Designing a nanobody against a LexA-type DNA-binding domain protein

The target was a LexA repressor DNA-binding domain-containing protein from Pseudomonadota, possibly a single domain of it. The site spanned two helical stretches and a loop.

Target sequence: MSGTLMMSQKQIAIIRAIMRGNAEGDFVDLDELLKLLPYTTTKQSLQFSIRALIKHGLIEKRPREVRRGRARRVLAPTLLAYRLMGEGIPGT

Starting nanobody (VHH) sequence: QVQLQESGGGLVQAGGSLRLSCAASGSVSRFSIMTWYRQAPGKQREWVATMYNDGTKDYASSVEGRFTLSRDNAKNTVYLQMNSLKPEDTAVYYCNLRDARGQYWGQGTQVTVSS

The predicted pose of the binder on its target:
């Protein structure tokens, strides 16, 4: 039992997909992320999940980039996400 | 401050095997993830496999069952064992390391699979 953040399997999958990035090795936009997930979902549901992950400090927005002819919001993992997904947070 | 060196590429007949290595040196974070990409001439770079920082492994469908990731943490090295190679696997294979600070690329190693 931990007093720290607990993540669902879908949240873990979202963070892993963002950590992996797109085929060019860049961080993903929302449309790319939707295609990378190992489960079926809607763009609306995914946006809700992303908002929660941002609120918990695991995902952050990056400046928009032109992709496929339009400006797209780019998503990146935070330092906390890398630590939690690796081995959890060790003592300070 | 991280440098990556791929090795283990070469010429092999279809059906053969090769083991690629990606050795990381410098300030390597234990929370980093390692990804193999490949690029054939005239084609876009494509994702091959990722070793996540908790040891979880993921593979592209085109290589799953044939390619296997493994890791030697003492050497900061990730291996890609490539079995049942096909001419379609011919490409330059690149290693990528990513952590919270950014990402690093190796120079690539050529894999050529002849029929």
């Amino acid at each position: 039992m931990s007093g720290t953040l607990m993540m669902s399997q879908k949240q873990i999958a979202i963070i892993r997909a963002i950590m992996r990035g797109n085929a060019e090795g860049d961080f993903v936009d929302l449309d790319e992320l939707l295609k990378l997930l190992p489960y079926t979902t809607t763009k609306q549901s995914l946006q809700f999940s992303i908002r929660a992950l941002i609120k918990h400090g695991l995902i952050e927005k990056r400046p928009r980039e032109v992709r496929r002819g339009r400006a797209r919001r780019v998503l990146a993992p935070t330092l906390l996400a890398y630590r939690l997904m690796g081995e959890g947070i060790p003592g300070t | 401050q991280v440098q990556l060196q791929e090795s283990g590429g070469g010429l092999v007949q279809a059906g053969g095997s090769l083991r690629l290595s990606c050795a990381a040196s410098g300030s390597v974070s234990r929370f980093s993830i390692m990804t193999w990409y490949r690029q054939a001439p005239g084609k876009q770079r494509e994702w091959v496999a990722t070793m996540y920082n908790d040891g979880t492994k993921d593979y592209a469908s085109s290589v799953e069952g044939r390619f296997t990731l493994s890791r030697d943490n003492a050497k900061n090295t990730v291996y890609l064992q490539m079995n049942s190679l096909k001419p379609e696997d011919t490409a330059v294979y690149y290693c990528n390391l990513r952590d919270a600070r950014g990402q690093y690329w190796g120079q690539g190693t050529q894999v050529t699979v002849s029929s």

Numbering ran sequentially along each chain, not by an antibody scheme. On the target, one helix supplied Arg16, Met19 and Arg20, the loop ran from Asn22 to Phe27, and the other helical stretch ran from Leu79 to Glu87. The binder met this surface with its three variable loops (CDR1, CDR2 and CDR3) and several framework residues.

All structures and outcomes here came from computational prediction, not from experiment. Each mutant carried substitutions in the binder and was compared with the baseline, the best design up to that point.

1. The first mutant combined R30Y in CDR1 with Y52E and N53D in CDR2. Arg30 had grazed target Glu87, Tyr52 had lain against target Arg16 and hydrogen-bonded to its backbone, and Asn53 had bonded to the backbone of target Tyr82 while touching Gly86. The mutant was predicted to impair binding severely and was dropped. It had no reliable pose, but trading an aromatic ring and a neutral amide for two acids may have removed packing and forced charges out of water.

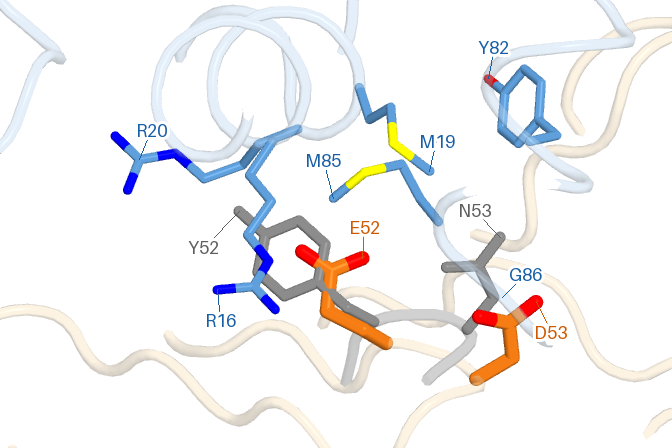
Y52E and N53D are overlaid on the earlier pose near target Arg16, Tyr82 and Gly86, with old side chains gray, new ones orange and target residues blue. The close-ups each come from a single predicted structure, whose polar contacts are dashed; some don't hold up in repeat predictions, and the text doesn't count them.

2. Next came R30W, D54R and D99E. Asp54 in CDR2 had formed a salt bridge with target Arg16 and touched Gly86, while Arg30 and CDR3's Asp99 had only brushed target Glu87 and Tyr82, respectively. These substitutions were predicted to impair binding, so the baseline stood. No dependable pose emerged. Turning a salt bridge into two neighbouring positive charges was a plausible cause, though D54R was not tested alone.

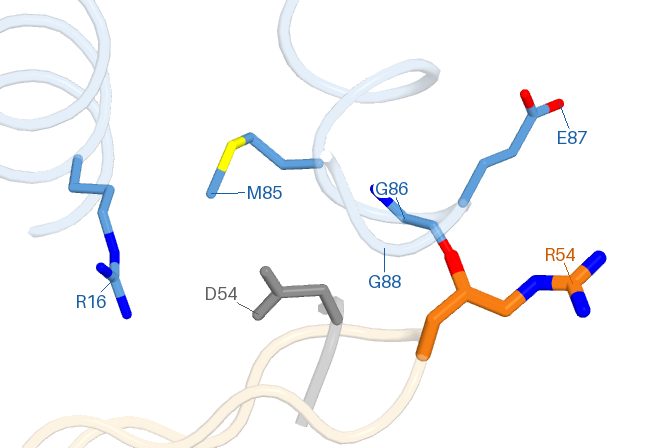
D54R is shown with target Arg16, Met85 and Gly86.

3. This mutant carried D54Y, T56S, A100L and Q103F. In CDR2, Asp54 had paired with target Arg16, which Thr56 also touched and hydrogen-bonded. In CDR3, Ala100 had rested on target Leu79 and Tyr82, and Gln103 had bonded to the backbone of target Gly25. Predicted binding was about unchanged, and nothing was kept. Tyr54 and Ser56 both hydrogen-bonded to target Arg16, Tyr54 lay against target Met85 and Gly86, Leu100 retained alanine's partners, and Phe103 covered target Gly25 and Asp26. The added packing may have offset lost polar contacts, including a salt bridge from binder Asp58 to target Arg20.

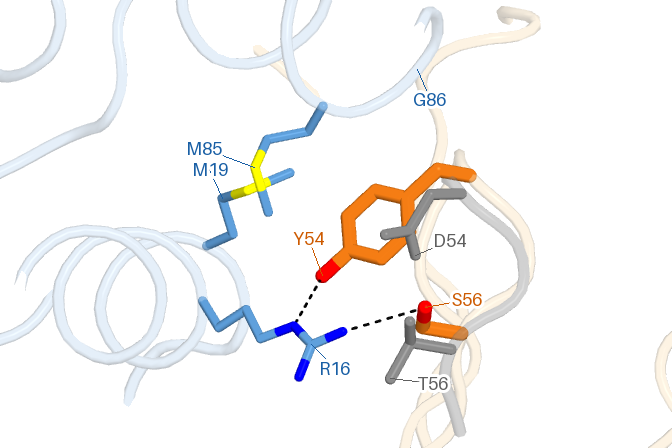
D54Y and T56S are shown with target Arg16, Met85 and Gly86.

4. Y52F removed the hydroxyl from the CDR2 tyrosine that had leaned on target Arg16 and bonded to its backbone. It was predicted to improve binding and entered the baseline. Phe52 lost the hydrogen bond but lay against both Arg16 and Met19 of the target. A plain ring probably suited the nonpolar surface offered by methionine and the arginine's carbon chain. An interfacial hydrogen bond does not always repay the cost of stripping water from a hydroxyl.

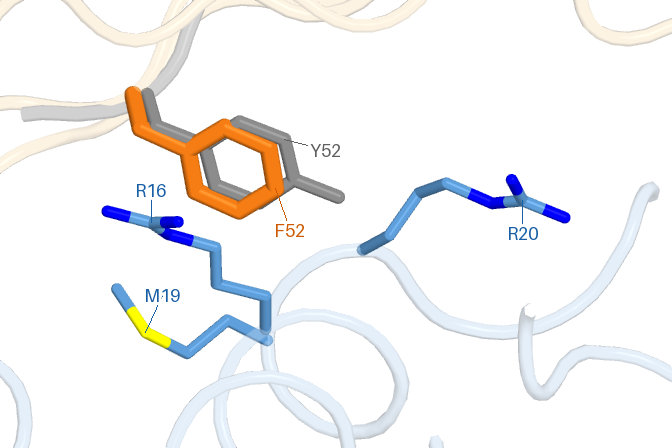
Y52F is shown with target Arg16, Met19 and Arg20.

5. F31H, D54G and R98Q altered all three loops. Phe31 had nestled against target Tyr82, Arg83, Gly86 and Glu87, and Asp54 had paired with target Arg16. Arg98 had lain on target Phe27 and hydrogen-bonded to the backbones of Met19 and Gly25. Together the substitutions were predicted to impair binding greatly and were discarded. The pose was uncertain, and since each disturbed a different part of the interface, none could be singled out.

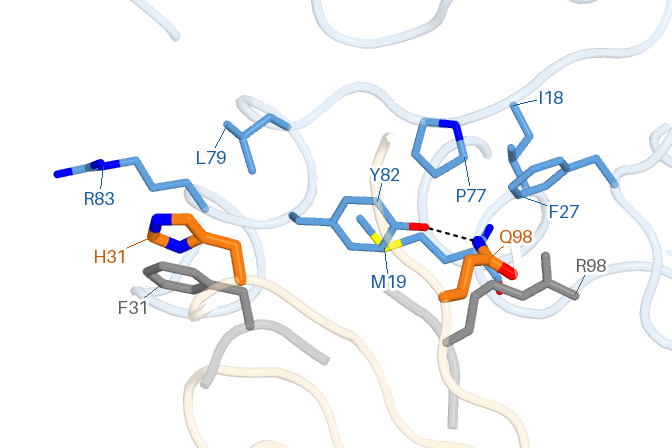
R98Q and F31H are shown with target Met19, Phe27, Tyr82 and Arg83.

6. D99S replaced a CDR3 aspartate that had only skimmed target Tyr82. It was predicted to impair binding and was set aside. Ser99 made the same faint contact, but binder Phe31 lost touch with target Glu87, and binder Asn53 lost a hydrogen bond to the backbone of target Gly86. The effect therefore seemed indirect, perhaps a small shift in how this particular baseline sat.

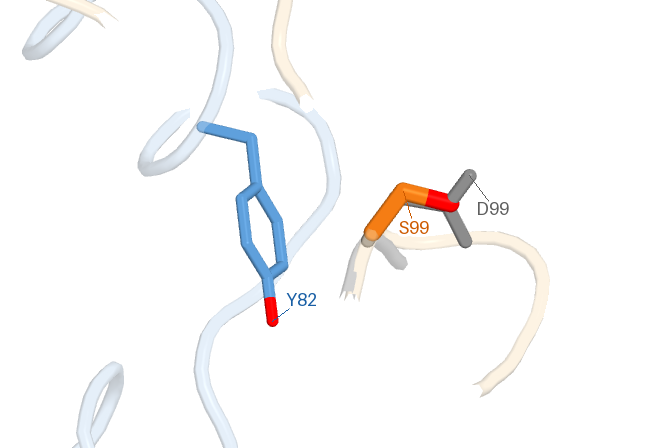
D99S is shown with target Tyr82.

7. T56S, R98F and D99Y were made together. Thr56 had bonded to target Arg16, Arg98 had held the target backbone at Met19 and Gly25, and Asp99 had grazed target Tyr82. This mutant was predicted to impair binding sharply and was rejected, with no trustworthy pose to inspect. Phenylalanine cannot donate arginine's side-chain hydrogen bonds, which offered one possible explanation.

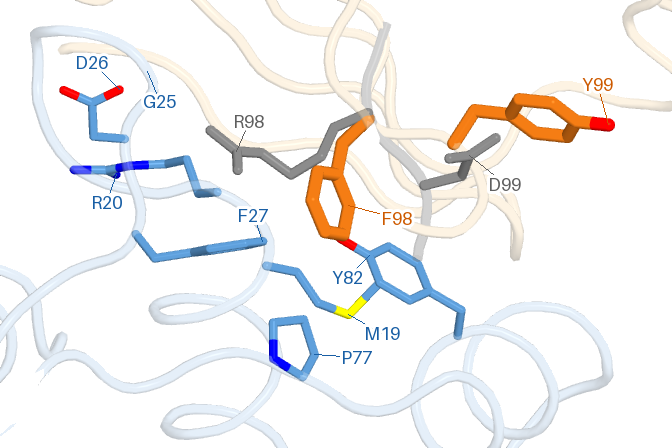
R98F and D99Y are overlaid on the earlier pose near target Met19, Gly25, Phe27 and Tyr82.

8. I33F, N53E and A100I each enlarged a side chain. Ile33 in CDR1 had touched target Met19, Asn53 had bonded to the backbones of target Tyr82 and Gly86, and Ala100 had sat against target Leu79 and Tyr82. The combination was predicted to impair binding severely and was not kept. The binder could not be placed reliably. Crowding, or an acid facing backbone carbonyls, may have contributed.

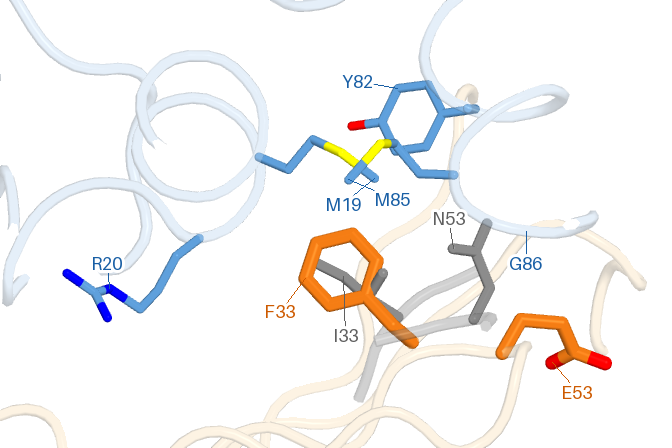
N53E and I33F are shown with target Met19, Tyr82, Met85 and Gly86.

9. The next mutant carried F31Y, N53S and R101L. Phe31 had covered target Tyr82, Arg83, Gly86 and Glu87, Asn53 had bonded to that helix's backbone, and Arg101 in CDR3 had lacked a stable partner. The mutant was predicted to improve binding, and all three substitutions joined the baseline. Tyr31 preserved the ring's contacts and added a hydrogen bond to target Glu87. Ser53 only brushed the helix, and Leu101 made no lasting contact. The new bond may have helped, but its share was not isolated.

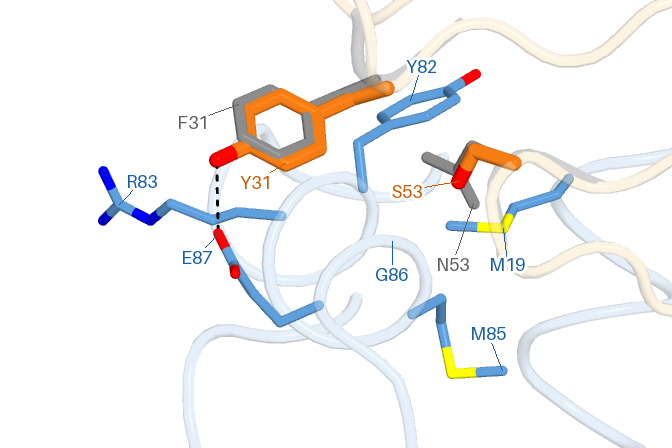
F31Y and N53S are shown with target Tyr82, Arg83, Gly86 and Glu87.

10. I33V and T56I accompanied the reversion S53N. Ile33 had touched target Met19, Ser53 had skimmed target Tyr82, Met85 and Gly86, and Thr56 had bonded to target Arg16. The set was predicted to impair binding and was dropped. Val33 still met target Met19, Asn53 touched target Gly86 without regaining its backbone bonds, and Ile56 rested on target Arg16 without a hydrogen bond. Losing the hydroxyl at position 56 may have outweighed contacts gained elsewhere with target Arg20, Asn22 and Glu24.

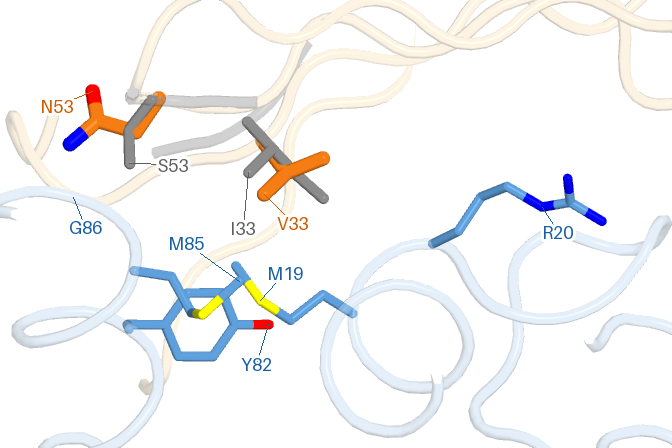
I33V and S53N are shown with target Met19, Tyr82 and Gly86.

11. I33V alone shortened the side chain that had rested on target Met19. Predicted binding stayed essentially level, so the baseline kept isoleucine. Val33 contacted target Tyr82 instead, and framework Tyr37 gained a hydrogen bond to the backbone of target Arg20. This tolerance suggested that the previous mutant's loss involved S53N, T56I or both.

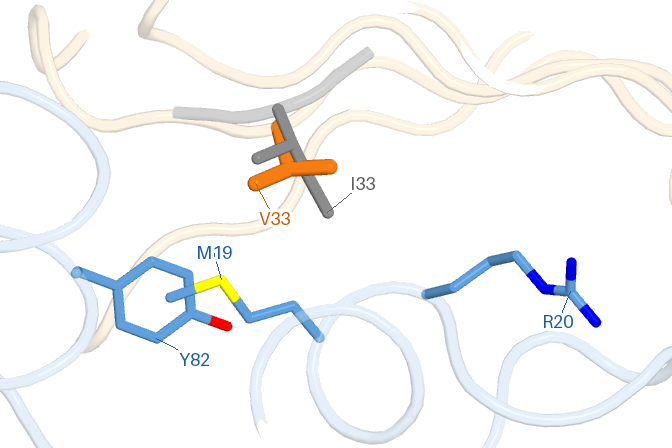
I33V is shown with target Met19, Arg20 and Tyr82.

12. R98S shortened the CDR3 residue that had stretched across target Phe27 and bonded to the backbone of Gly25. It was predicted to impair binding, and arginine stayed. Ser98 hydrogen-bonded to target Tyr82 instead, while framework Tyr37 and Trp105 gained contacts in and beside the target loop. Serine presumably lacked the reach to replace arginine's hold on that loop, and the gains elsewhere did not compensate.

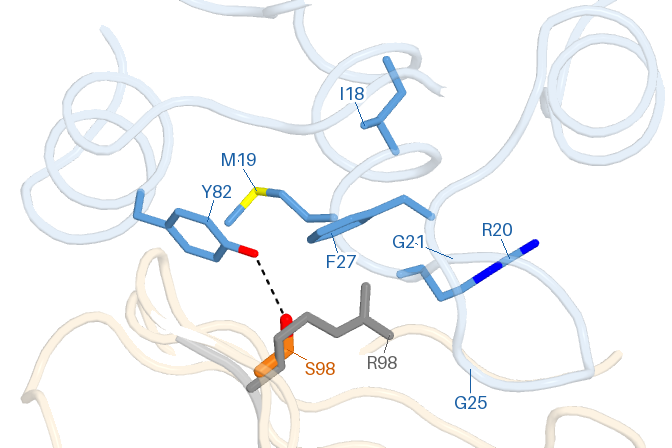
R98S is shown with target Gly25, Phe27 and Tyr82.

13. Y31Q, F52W and R98F came next. Tyr31 had covered the target helix from Tyr82 to Glu87, Phe52 had lain on target Arg16 and Met19, and Arg98 had engaged target Gly25 and Phe27. The mutant was predicted to impair binding heavily and was discarded. No credible pose remained. Losing Arg98 probably contributed, and removing one ring while enlarging another may have added to the cost.

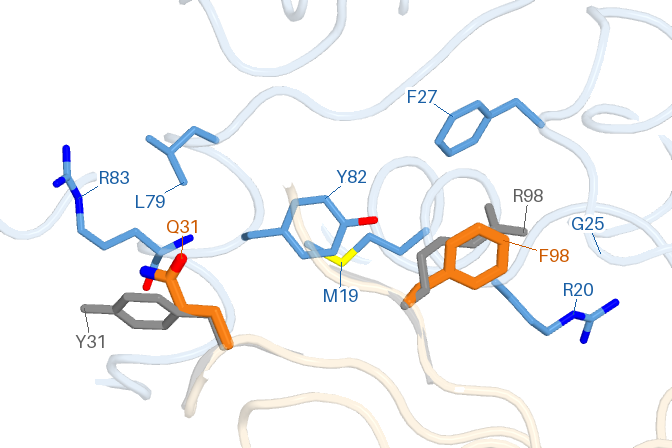
R98F and Y31Q are overlaid on the earlier pose near target Gly25, Phe27, Tyr82 and Arg83.

14. This mutant combined Y31I, D54L, R98G and D99N. Tyr31 had bonded to target Glu87, Asp54 had paired with target Arg16, Arg98 had held the target loop, and Asp99 had grazed target Tyr82. It was predicted to impair binding severely, leaving the baseline in place. The pose was unresolved, but removing a ring, a salt bridge and a backbone bond at once plausibly loosened the whole interface.

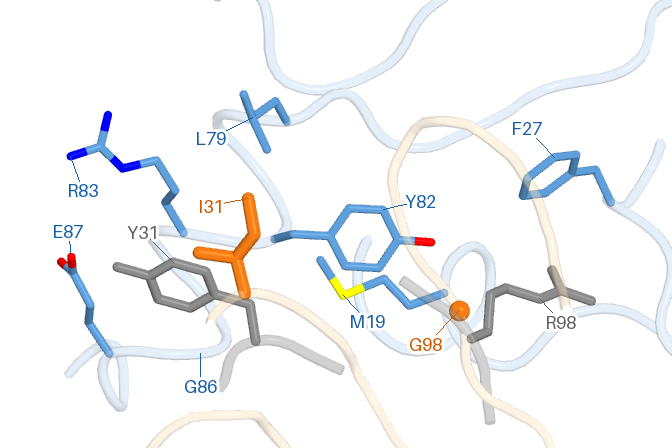
Y31I and R98G are shown with target Phe27, Tyr82, Arg83 and Glu87.

15. R30K, T50A, R98T and Q103S followed. In this baseline Arg30 had formed a salt bridge with target Glu87, Thr50 in CDR2 had brushed target Arg20, and both Arg98 and Gln103 had bonded to the backbone of target Gly25. The substitutions were predicted to impair binding greatly and were rejected. No firm pose was obtained, though shortening both partners of target Gly25 was a likely contributor.

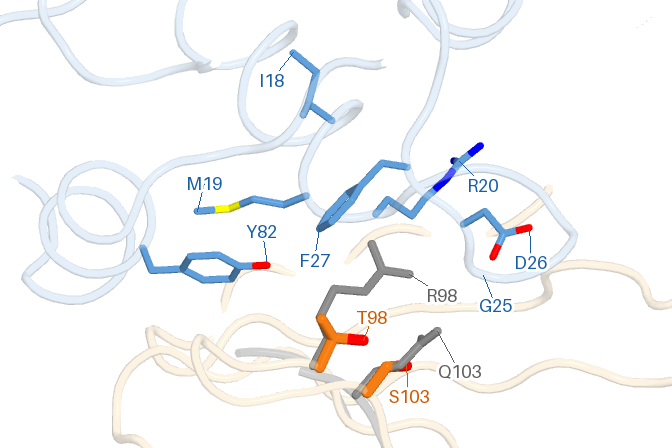
R98T and Q103S are overlaid on the earlier pose near target Gly25, Asp26 and Phe27.

16. Y31W, I33V, S53P and D99S were introduced together. Tyr31 had lain along the target helix and bonded to its Glu87, Ile33 had touched target Met19, and Ser53 and Asp99 had made glancing contacts around target Tyr82. The mutant was predicted to improve binding and became the baseline. Trp31 lost the hydrogen bond but extended its packing to target Leu79. Val33 met target Met19 and Tyr82, Pro53 also reached Met19, and Ser99 remained peripheral. Binder Tyr37 gained bonds to the target backbone, and Thr50 settled against target Arg20. A closer nonpolar fit may have been responsible. Because I33V and D99S had not helped singly, they were either passengers or dependent on their new neighbours.

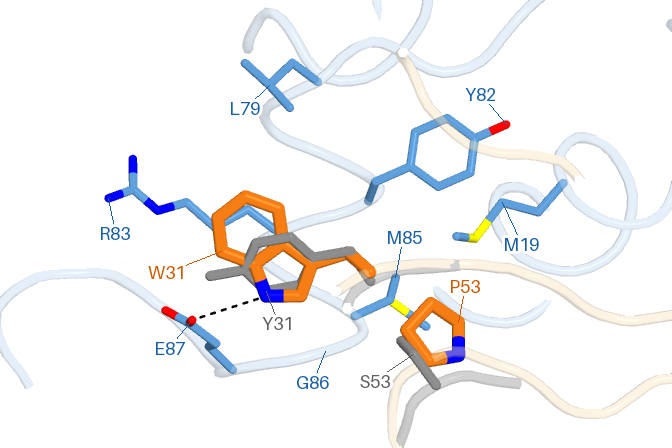
Y31W and S53P are shown with target Met19, Leu79, Tyr82 and Glu87.

17. M34N, K57P and G102A changed one residue in each loop, none of which had contacted the target consistently. They were predicted to improve binding and were kept. The new residues made no steady contacts either, while binder Trp31 lost target Leu79, and binder Tyr37 and Arg98 lost bonds to the backbones of target Arg20 and Met19, respectively. The contacts did not explain the gain, although proline and alanine might have stiffened the loops.

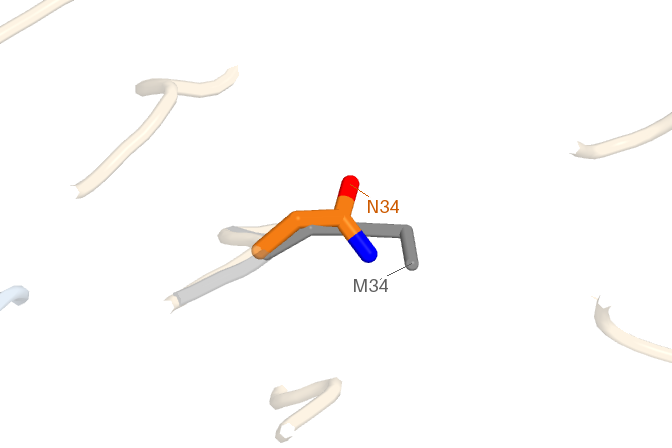
M34N is shown with no target residue close enough to draw.

That last mutant was the best design overall and was predicted to bind far better than the start. It carried F31W, I33V, M34N, Y52F, N53P, K57P, D99S, R101L and G102A.

Final sequence: QVQLQESGGGLVQAGGSLRLSCAASGSVSRWSVNTWYRQAPGKQREWVATMFPDGTPDYASSVEGRFTLSRDNAKNTVYLQMNSLKPEDTAVYYCNLRSALAQYWGQGTQVTVSS

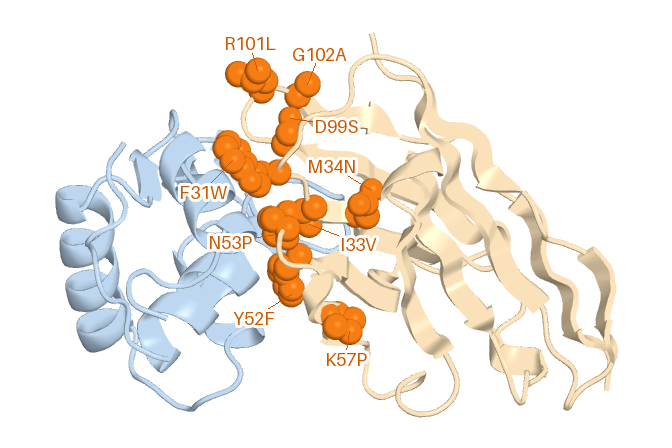
The final complex is shown with the target pale blue, the binder pale orange and side chains that differ from the start as orange spheres.

Against this target, the predictions favored an aromatic ring at binder position 31, lying on target Tyr82, Arg83, Gly86 and Glu87. Around target Met19 they favored nonpolar side chains: phenylalanine at 52, the only improvement isolated by a single substitution, with valine or isoleucine at 33 and, in combination, proline at 53. Target Arg16 was served by a salt bridge from Asp54 and a hydroxyl at 56, although Tyr54 with Ser56 was tolerated in one mutant. Arginine was preferred at 98, where it reached target Gly25 and Phe27. Binder Ala100 rested on target Leu79 and Tyr82, and framework Tyr37, Arg45, Trp47 and Trp105 completed the interface along target Arg20 and the loop.

The predictions argued most consistently against replacing binder Arg98. On weaker evidence from combined substitutions, they also disfavored acids at binder positions 52 and 53, a positive charge at 54, loss of the hydroxyl at 56, a bulky ring at 33 and a smaller or nonaromatic residue at 31.